# A helical minibinder against ribosomal protein uL13

The binder covers a surface of short helices and loops on uL13, a large ribosomal subunit protein, here from the Patescibacteria group. Lysines and arginines share this surface with small polar residues and exposed nonpolar side chains. The 91-residue minibinder meets it with its first and third helices.

Target sequence: MANSMKNVTIDATGRTLGRIASEAAYILMGKNEPDYQPNIAGKTIVTITNASKIKVTEKKLTQKMYERYSGYPGGLKFLSLKEVVARKGFSEALRLAVYGMLPANKLRPLRMKRLKISE

Starting binder: MRRLRRRLRRLERQMDDLEYYEFFFMVFFVRGPEEGLEYARRYKLANGFDLGPDEPITVETFFRLLDQFEERIDRLDRQYVRTRRQLRRLQ

Modelled complex:
């Protein structure tokens, strides 16, 4: 329930997208809790702060691409990371990264609702 | 000129390889060992991960390995930027 929800904060400063997204996804799934069950959405709210201060290489900024159907590193990409950041900021880049880390099942939308990101 | 372009391509491949290994470790951690192993088999990443047959990835081990990958990628990126600047000066 909302009154019993835990809140975990992740400082994005100096960390890469993958590093932050992996930690956020792990916590959103509830894997950090001893009562973890794979069929339960979880109850922890994950807040990522300082999203604009992530560490990104110049190569990744211009060459990493985003697509709707990629489950593979280096797969088909439609928007560069630079374009995603220009359109909707680093918070959107992080949101996309966390989305890709979470299992593609019925729980993913519920888990994404517990993700909060501030620049 | 040809030597610098070859070096740039080699650095790109090295960085791409490390990113693939990093993604495998992230999949291993978040989704589970079985999905991670299946992903690695599909993309031939198994050579880069010597975790033992049944060794589970702990939270501490995962982040330690991830930090190592990021550090190596950072070193390659600095070389990549330097090499690209050298190539641009010759053009």
């Amino acid at each position: 329930m909302a009154n019993s929800m835990k809140n975990v904060t992740i400082d994005a400063t100096g960390r890469t997208l993958g590093r932050i997204a992996s930690e956020a996804a792990y916590i959103l799934m509830g894997k950090n809790e001893p009562d973890y069950q794979p069929n339960i959405a979880g109850k922890t709210i994950v807040t990522i702060t300082n999203a604009s201060k992530i560490k990104v290489t110049e190569k990744k900024l211009t060459q990493k691409m985003y697509e709707r159907y990629s489950g593979y590193p280096g797969g088909l990409k439609f928007l560069s990371l630079k374009e995603v950041v220009a359109r909707k900021g680093f918070s959107e880049a992080l949101r996309l990264a966390v989305y890709g880390m979470l299992p593609a099942n019925k729980l993913r939308p519920l888990r994404m609702k517990r993700l909060k990101i501030s620049e | 000129m040809r030597r610098l372009r070859r070096r740039l391509r080699r650095l790109e491949r090295q960085m791409d390889d490390l990113e693939y290994y990093e993604f495998f470790f992230m999949v291993f951690f978040v989704r589970g060992p079985e999905e991670g192993l299946e992903y690695a088999r599909r993309y031939k990443l198994a050579n880069g991960f010597d975790l033992g047959p049944d060794e589970p990835i702990t939270v501490e081990t995962f982040f330690r390995l991830l930090d190592q990958f990021e550090e190596r990628i950072d070193r390659l990126d600095r070389q990549y930027v330097r090499t690209r600047r050298q190539l641009r000066r010759l053009q």

All structures and binding effects here are computed estimates, not measurements. Swaps are always in the binder, and each variant is compared with the reference, the best design so far.

## 1. E19D, M26P and E70W

Adding E19D, M26P and E70W should weaken binding. No reliable complex emerges. In the reference, binder M26 rests against target G18, S22 and M101, E70 hydrogen-bonds to target T16, and E19 grazes target K60. Proline may distort helix 1 and tryptophan may crowd T16, but these effects cannot be separated. The starting design stays.

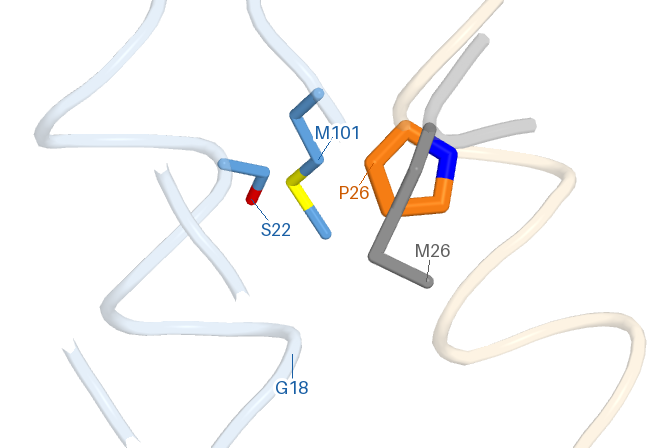
M26P near target G18, S22 and M101, with the old side chain gray, the new one orange and target residues blue. Each close-up shows one of several predicted models, with close polar atoms joined by dashes; the description keeps to bonds found in a majority of the models.

## 2. M26L

With M26L, the binder is predicted to bind more strongly than the reference. Leucine keeps methionine's contacts with target G18, S22 and M101 and also reaches R19, suggesting that a branched hydrophobic side chain fits here. Contacts shift elsewhere too: binder E12 gains a hydrogen bond to target Q63, while binder V59 leaves target Y26. The benefit may therefore not be local. This variant becomes the reference.

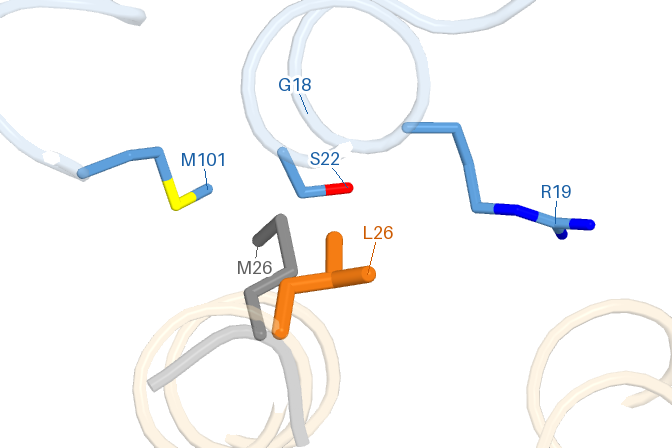
M26L beside target G18, R19, S22 and M101.

## 3. L26W

Owing to L26W, the modelled complex weakens sharply. The binder no longer has a dependable placement. Leucine lies close against target G18 and S22 on a helix face, where a rigid indole probably lacks room. L26 stays.

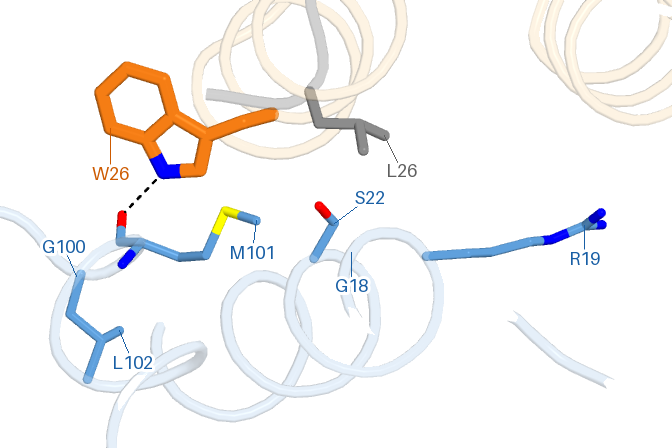
L26W among target G18, R19, S22, G100, M101 and L102.

## 4. E19D and V81L

For the variant with E19D and V81L, predicted affinity is much lower. No trustworthy arrangement is found. Binder E19 only skims target T57, K59 and K60, and V81 touches target E58. These light contacts do not explain so large a loss, and neither swap is kept.

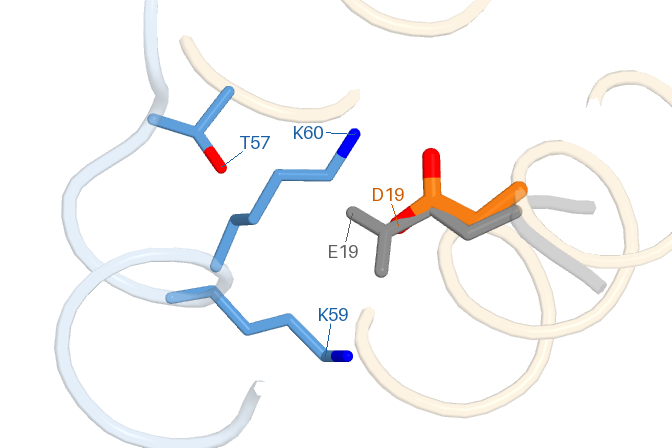
E19D near target T57, K59 and K60.

## 5. V30A and L66K

Introducing V30A and L66K should make binding far weaker. The binder's position becomes uncertain. Its V30 normally sits against target S22, with a backbone hydrogen bond to K31, while L66 leans on target R19. Alanine offers less nonpolar surface, and lysine brings positive charge toward an arginine, so either could be responsible. Both are dropped.

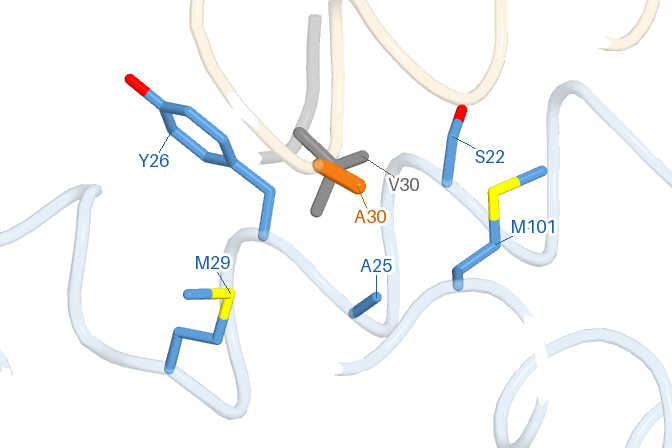
V30A, overlaid on the earlier complex, with target S22, A25, Y26, M29 and M101.

## 6. D77E, V81Q and R84K

Carrying D77E, V81Q and R84K, the binder is expected to bind much more weakly. It yields no credible complex. In the reference, binder D77 touches target T57 and hydrogen-bonds to the E58 backbone, V81 touches E58, and R84 forms a salt bridge with it. The charges are preserved, so altered reach or the loss of nonpolar valine may matter. The reference stands.

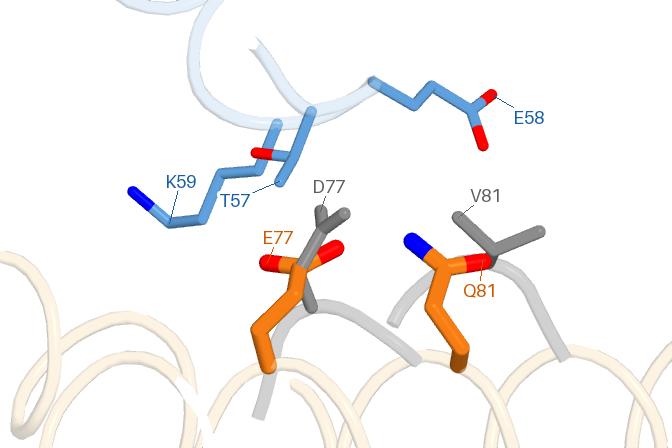
D77E and V81Q beside target T57, E58 and K59.

## 7. E70M

Through E70M, the computed complex becomes far weaker. Its geometry is no longer well defined. Binder E70 hydrogen-bonds to target T16 and forms a salt bridge with R19. Methionine has a similar length but no carboxylate, so this lone swap suggests that the site needs polar, charged partnering. E70 remains.

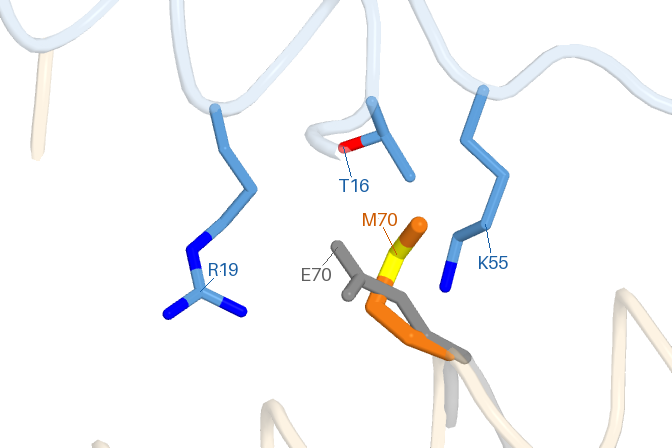
E70M, overlaid on the earlier complex, with target T16, R19 and K55.

## 8. F23D

The F23D variant has higher predicted affinity. Phenylalanine lies against target M101, whereas aspartate holds no lasting target contact, so direct contacts do not explain the gain. Extra negative charge may suit this lysine- and arginine-rich surface. F23D is carried forward.

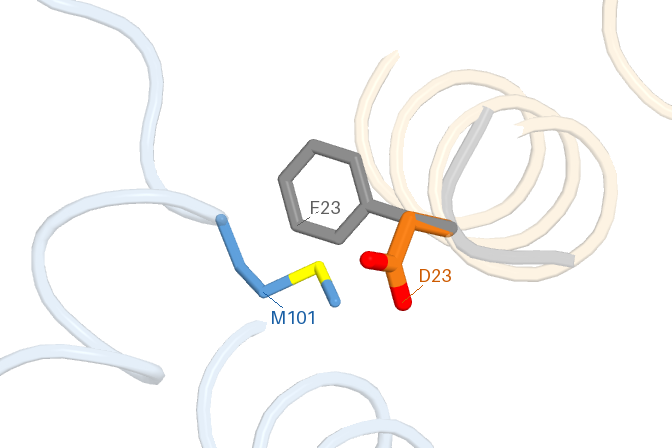
F23D near target M101.

## 9. D74T and D77Q

Adding D74T and D77Q should weaken binding greatly. No convincing bound arrangement remains. Binder D74 forms a salt bridge with target K55 in the reference, and D77 touches target T57. Neutralizing both plausibly costs attraction to this basic region, though their shares are unknown. Both aspartates stay.

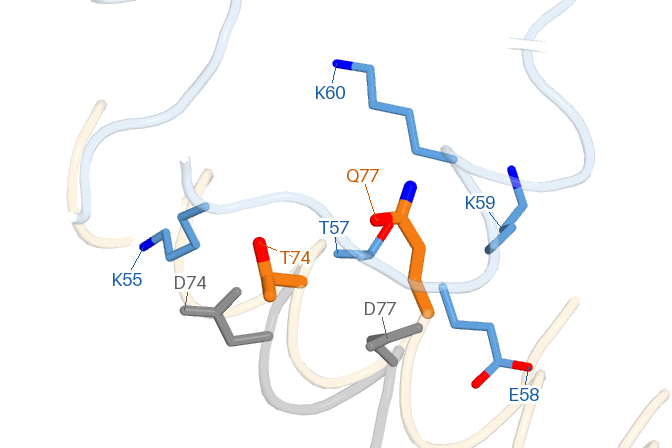
D77Q and D74T, overlaid on the earlier complex, with target K55, T57, E58, K59 and K60.

## 10. M15I and F63D

With M15I and F63D, the binder is predicted to bind more strongly. At binder position 15, isoleucine keeps the contact with target K59 but gives up T57. Binder F63 only brushes target R19, whereas D63 forms a salt bridge and a backbone hydrogen bond with it. That pairing is the likelier source of the gain, though it is not isolated. Both swaps enter the reference.

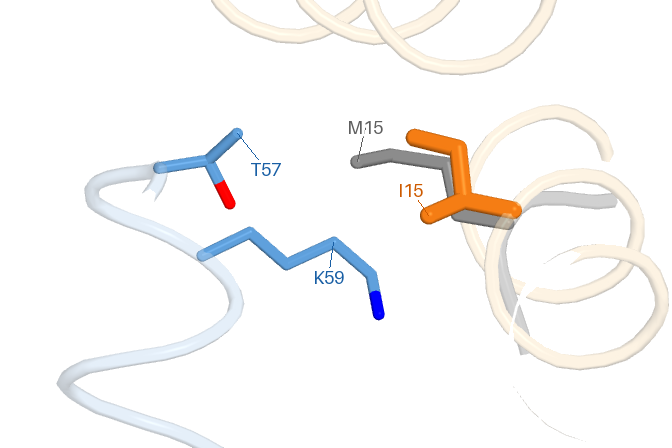
M15I beside target T57 and K59.

## 11. P33D, K44L and L90A

Owing to P33D, K44L and L90A together, the modelled complex strengthens. Binder P33, in a loop, grazes target K31, but none of the new side chains touches the target consistently. Elsewhere, binder L26 loses target R19, and binder R31 approaches the like-charged target R108. The contacts leave the gain unexplained, although the swaps do make the binder more negative. All are retained.

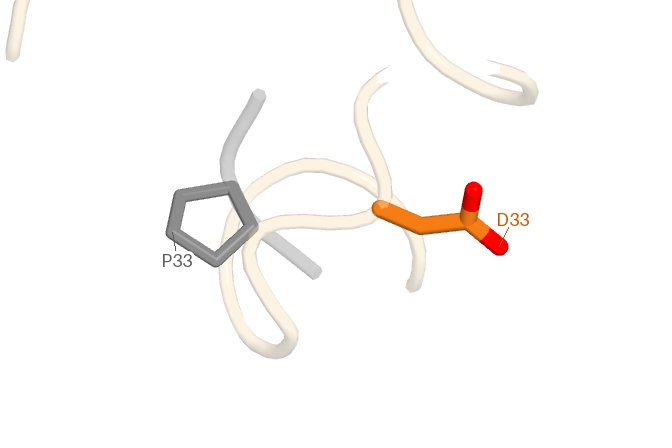
P33D, with the old binder overlaid on the new complex and no target residue close enough to draw.

## 12. D67Q

Predicted affinity for the D67Q variant is much lower. Aspartate's salt bridge with target R19 gives way to a glancing glutamine contact, and binder D63 loses its backbone hydrogen bond to the same arginine. A new salt bridge from binder D23 to target K64 apparently cannot compensate. Negative charge near R19 seems important, and D67 stays.

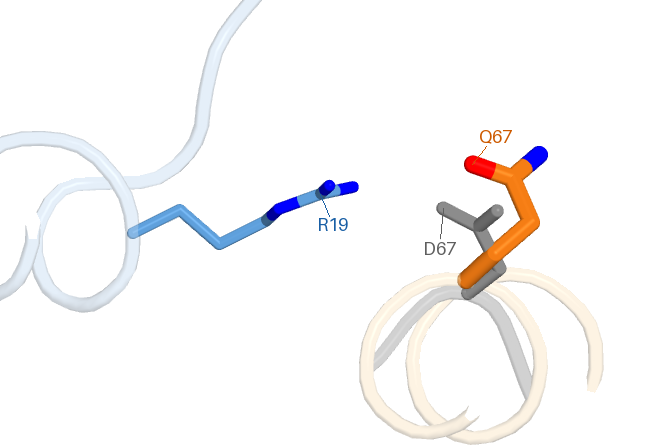
D67Q beside target R19.

## 13. R31Q

Introducing R31Q should leave binding about the same. Binder R31 hydrogen-bonds to the backbone of target G100, M101 and L102 and lies against P103. Glutamine keeps the M101 bond and the P103 contact while removing positive charge near target R108. Lost bonds and relieved repulsion may cancel. The reference keeps R31.

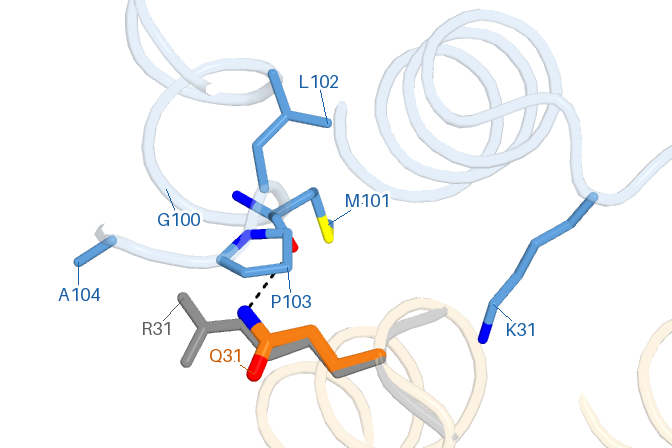
R31Q with target K31, G100, M101, L102, P103 and A104.

## 14. D16R and R31K

Bearing D16R and R31K, the binder is expected to bind far more weakly. Binder D16 loses its salt bridge with target K59, and the arginine replacing it merely skims Q63. At binder position 31, lysine touches target M101 but loses the hydrogen bonds to the backbone. Binder E12 and D23 pick up salt bridges with target K59 and K60, seemingly to little benefit. Either swap could account for the loss, and neither is kept.

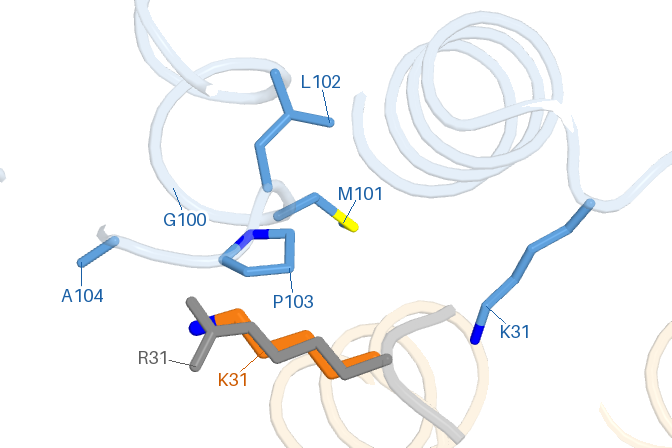
R31K with target K31, G100, M101, L102, P103 and A104.

## 15. E19R and D77N

With E19R and D77N, the computed complex weakens markedly. The binder finds no reliable seat. Its E19 lies at the edge of target K59 and K60, and D77 rests on target T57. Both swaps make the binder more positive beside these lysines, which may be unfavorable. Charge cannot explain every loss involving these positions, since variants 4 and 6 preserve it. The reference is unchanged.

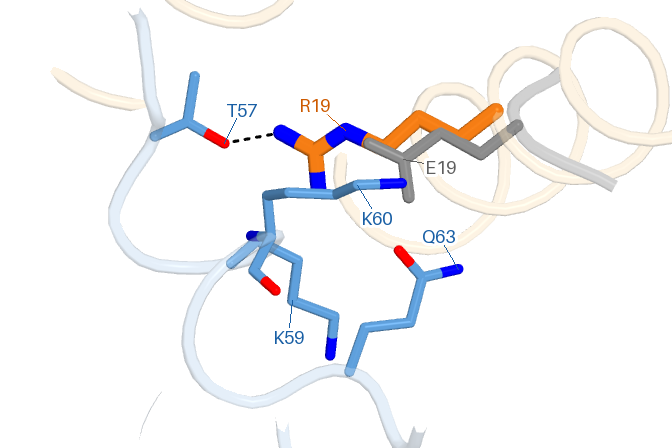
E19R near target T57, K59, K60 and Q63.

## 16. D17T and L26M

The variant combining D17T and L26M has higher predicted affinity. Binder position 17 has no persistent target contact with either side chain, and methionine meets the same target G18, S22 and M101 as leucine. The contacts do not explain the gain. Given variant 2, both residues appear to fit position 26, with neither consistently superior. Both swaps are kept.

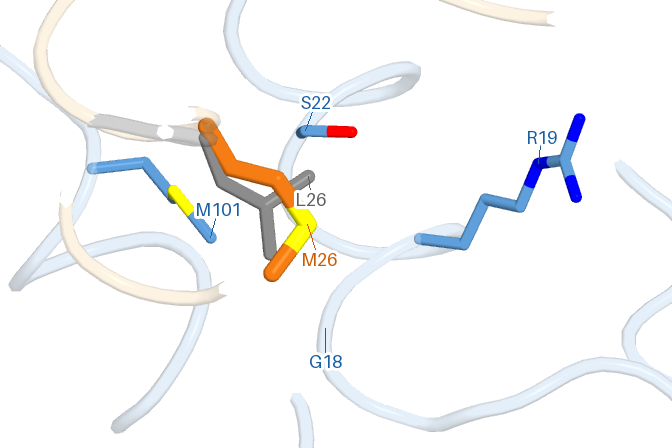
L26M beside target G18, R19, S22 and M101.

## The resulting design

Variant 16 is the best overall, with a confidently modelled interface and far better predicted binding than the start. It carries M15I, D17T, F23D, P33D, K44L, F63D and L90A, with methionine restored at position 26.

Final binder: MRRLRRRLRRLERQIDTLEYYEDFFMVFFVRGDEEGLEYARRYLLANGFDLGPDEPITVETFDRLLDQFEERIDRLDRQYVRTRRQLRRAQ

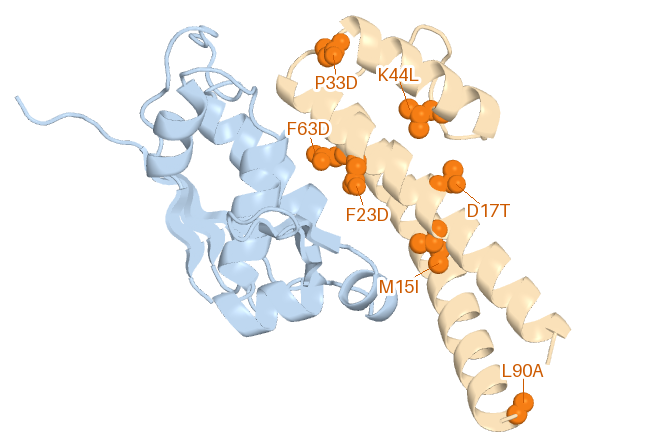
The final complex, with the target pale blue, the binder pale orange and side chains that differ from the start as orange spheres.

## What this target wants

The predictions favor carboxylates facing the target's basic residues. Binder D63, D67 and E70 gather around target R19, with E70 also bonding to T16, and single swaps support D67 and E70 most directly. Binder D74 pairs with target K55, and D16 with K59, though the evidence for these comes from combined swaps.

They also favor a modestly sized hydrophobic residue, methionine or leucine, at binder position 26 against target G18, S22 and M101. Binder V30, L66 and I15 add nonpolar contact with target S22, R19 and K59, respectively. Position 31 accepts arginine or glutamine, both able to hydrogen-bond to the target backbone at M101, and position 23 does better with aspartate than phenylalanine.

The computed results argue against tryptophan at position 26 and against neutralizing the acids around target R19. Less certainly, they discourage proline within helix 1, changes to D77, and new positive charge beside the target's lysines and arginines.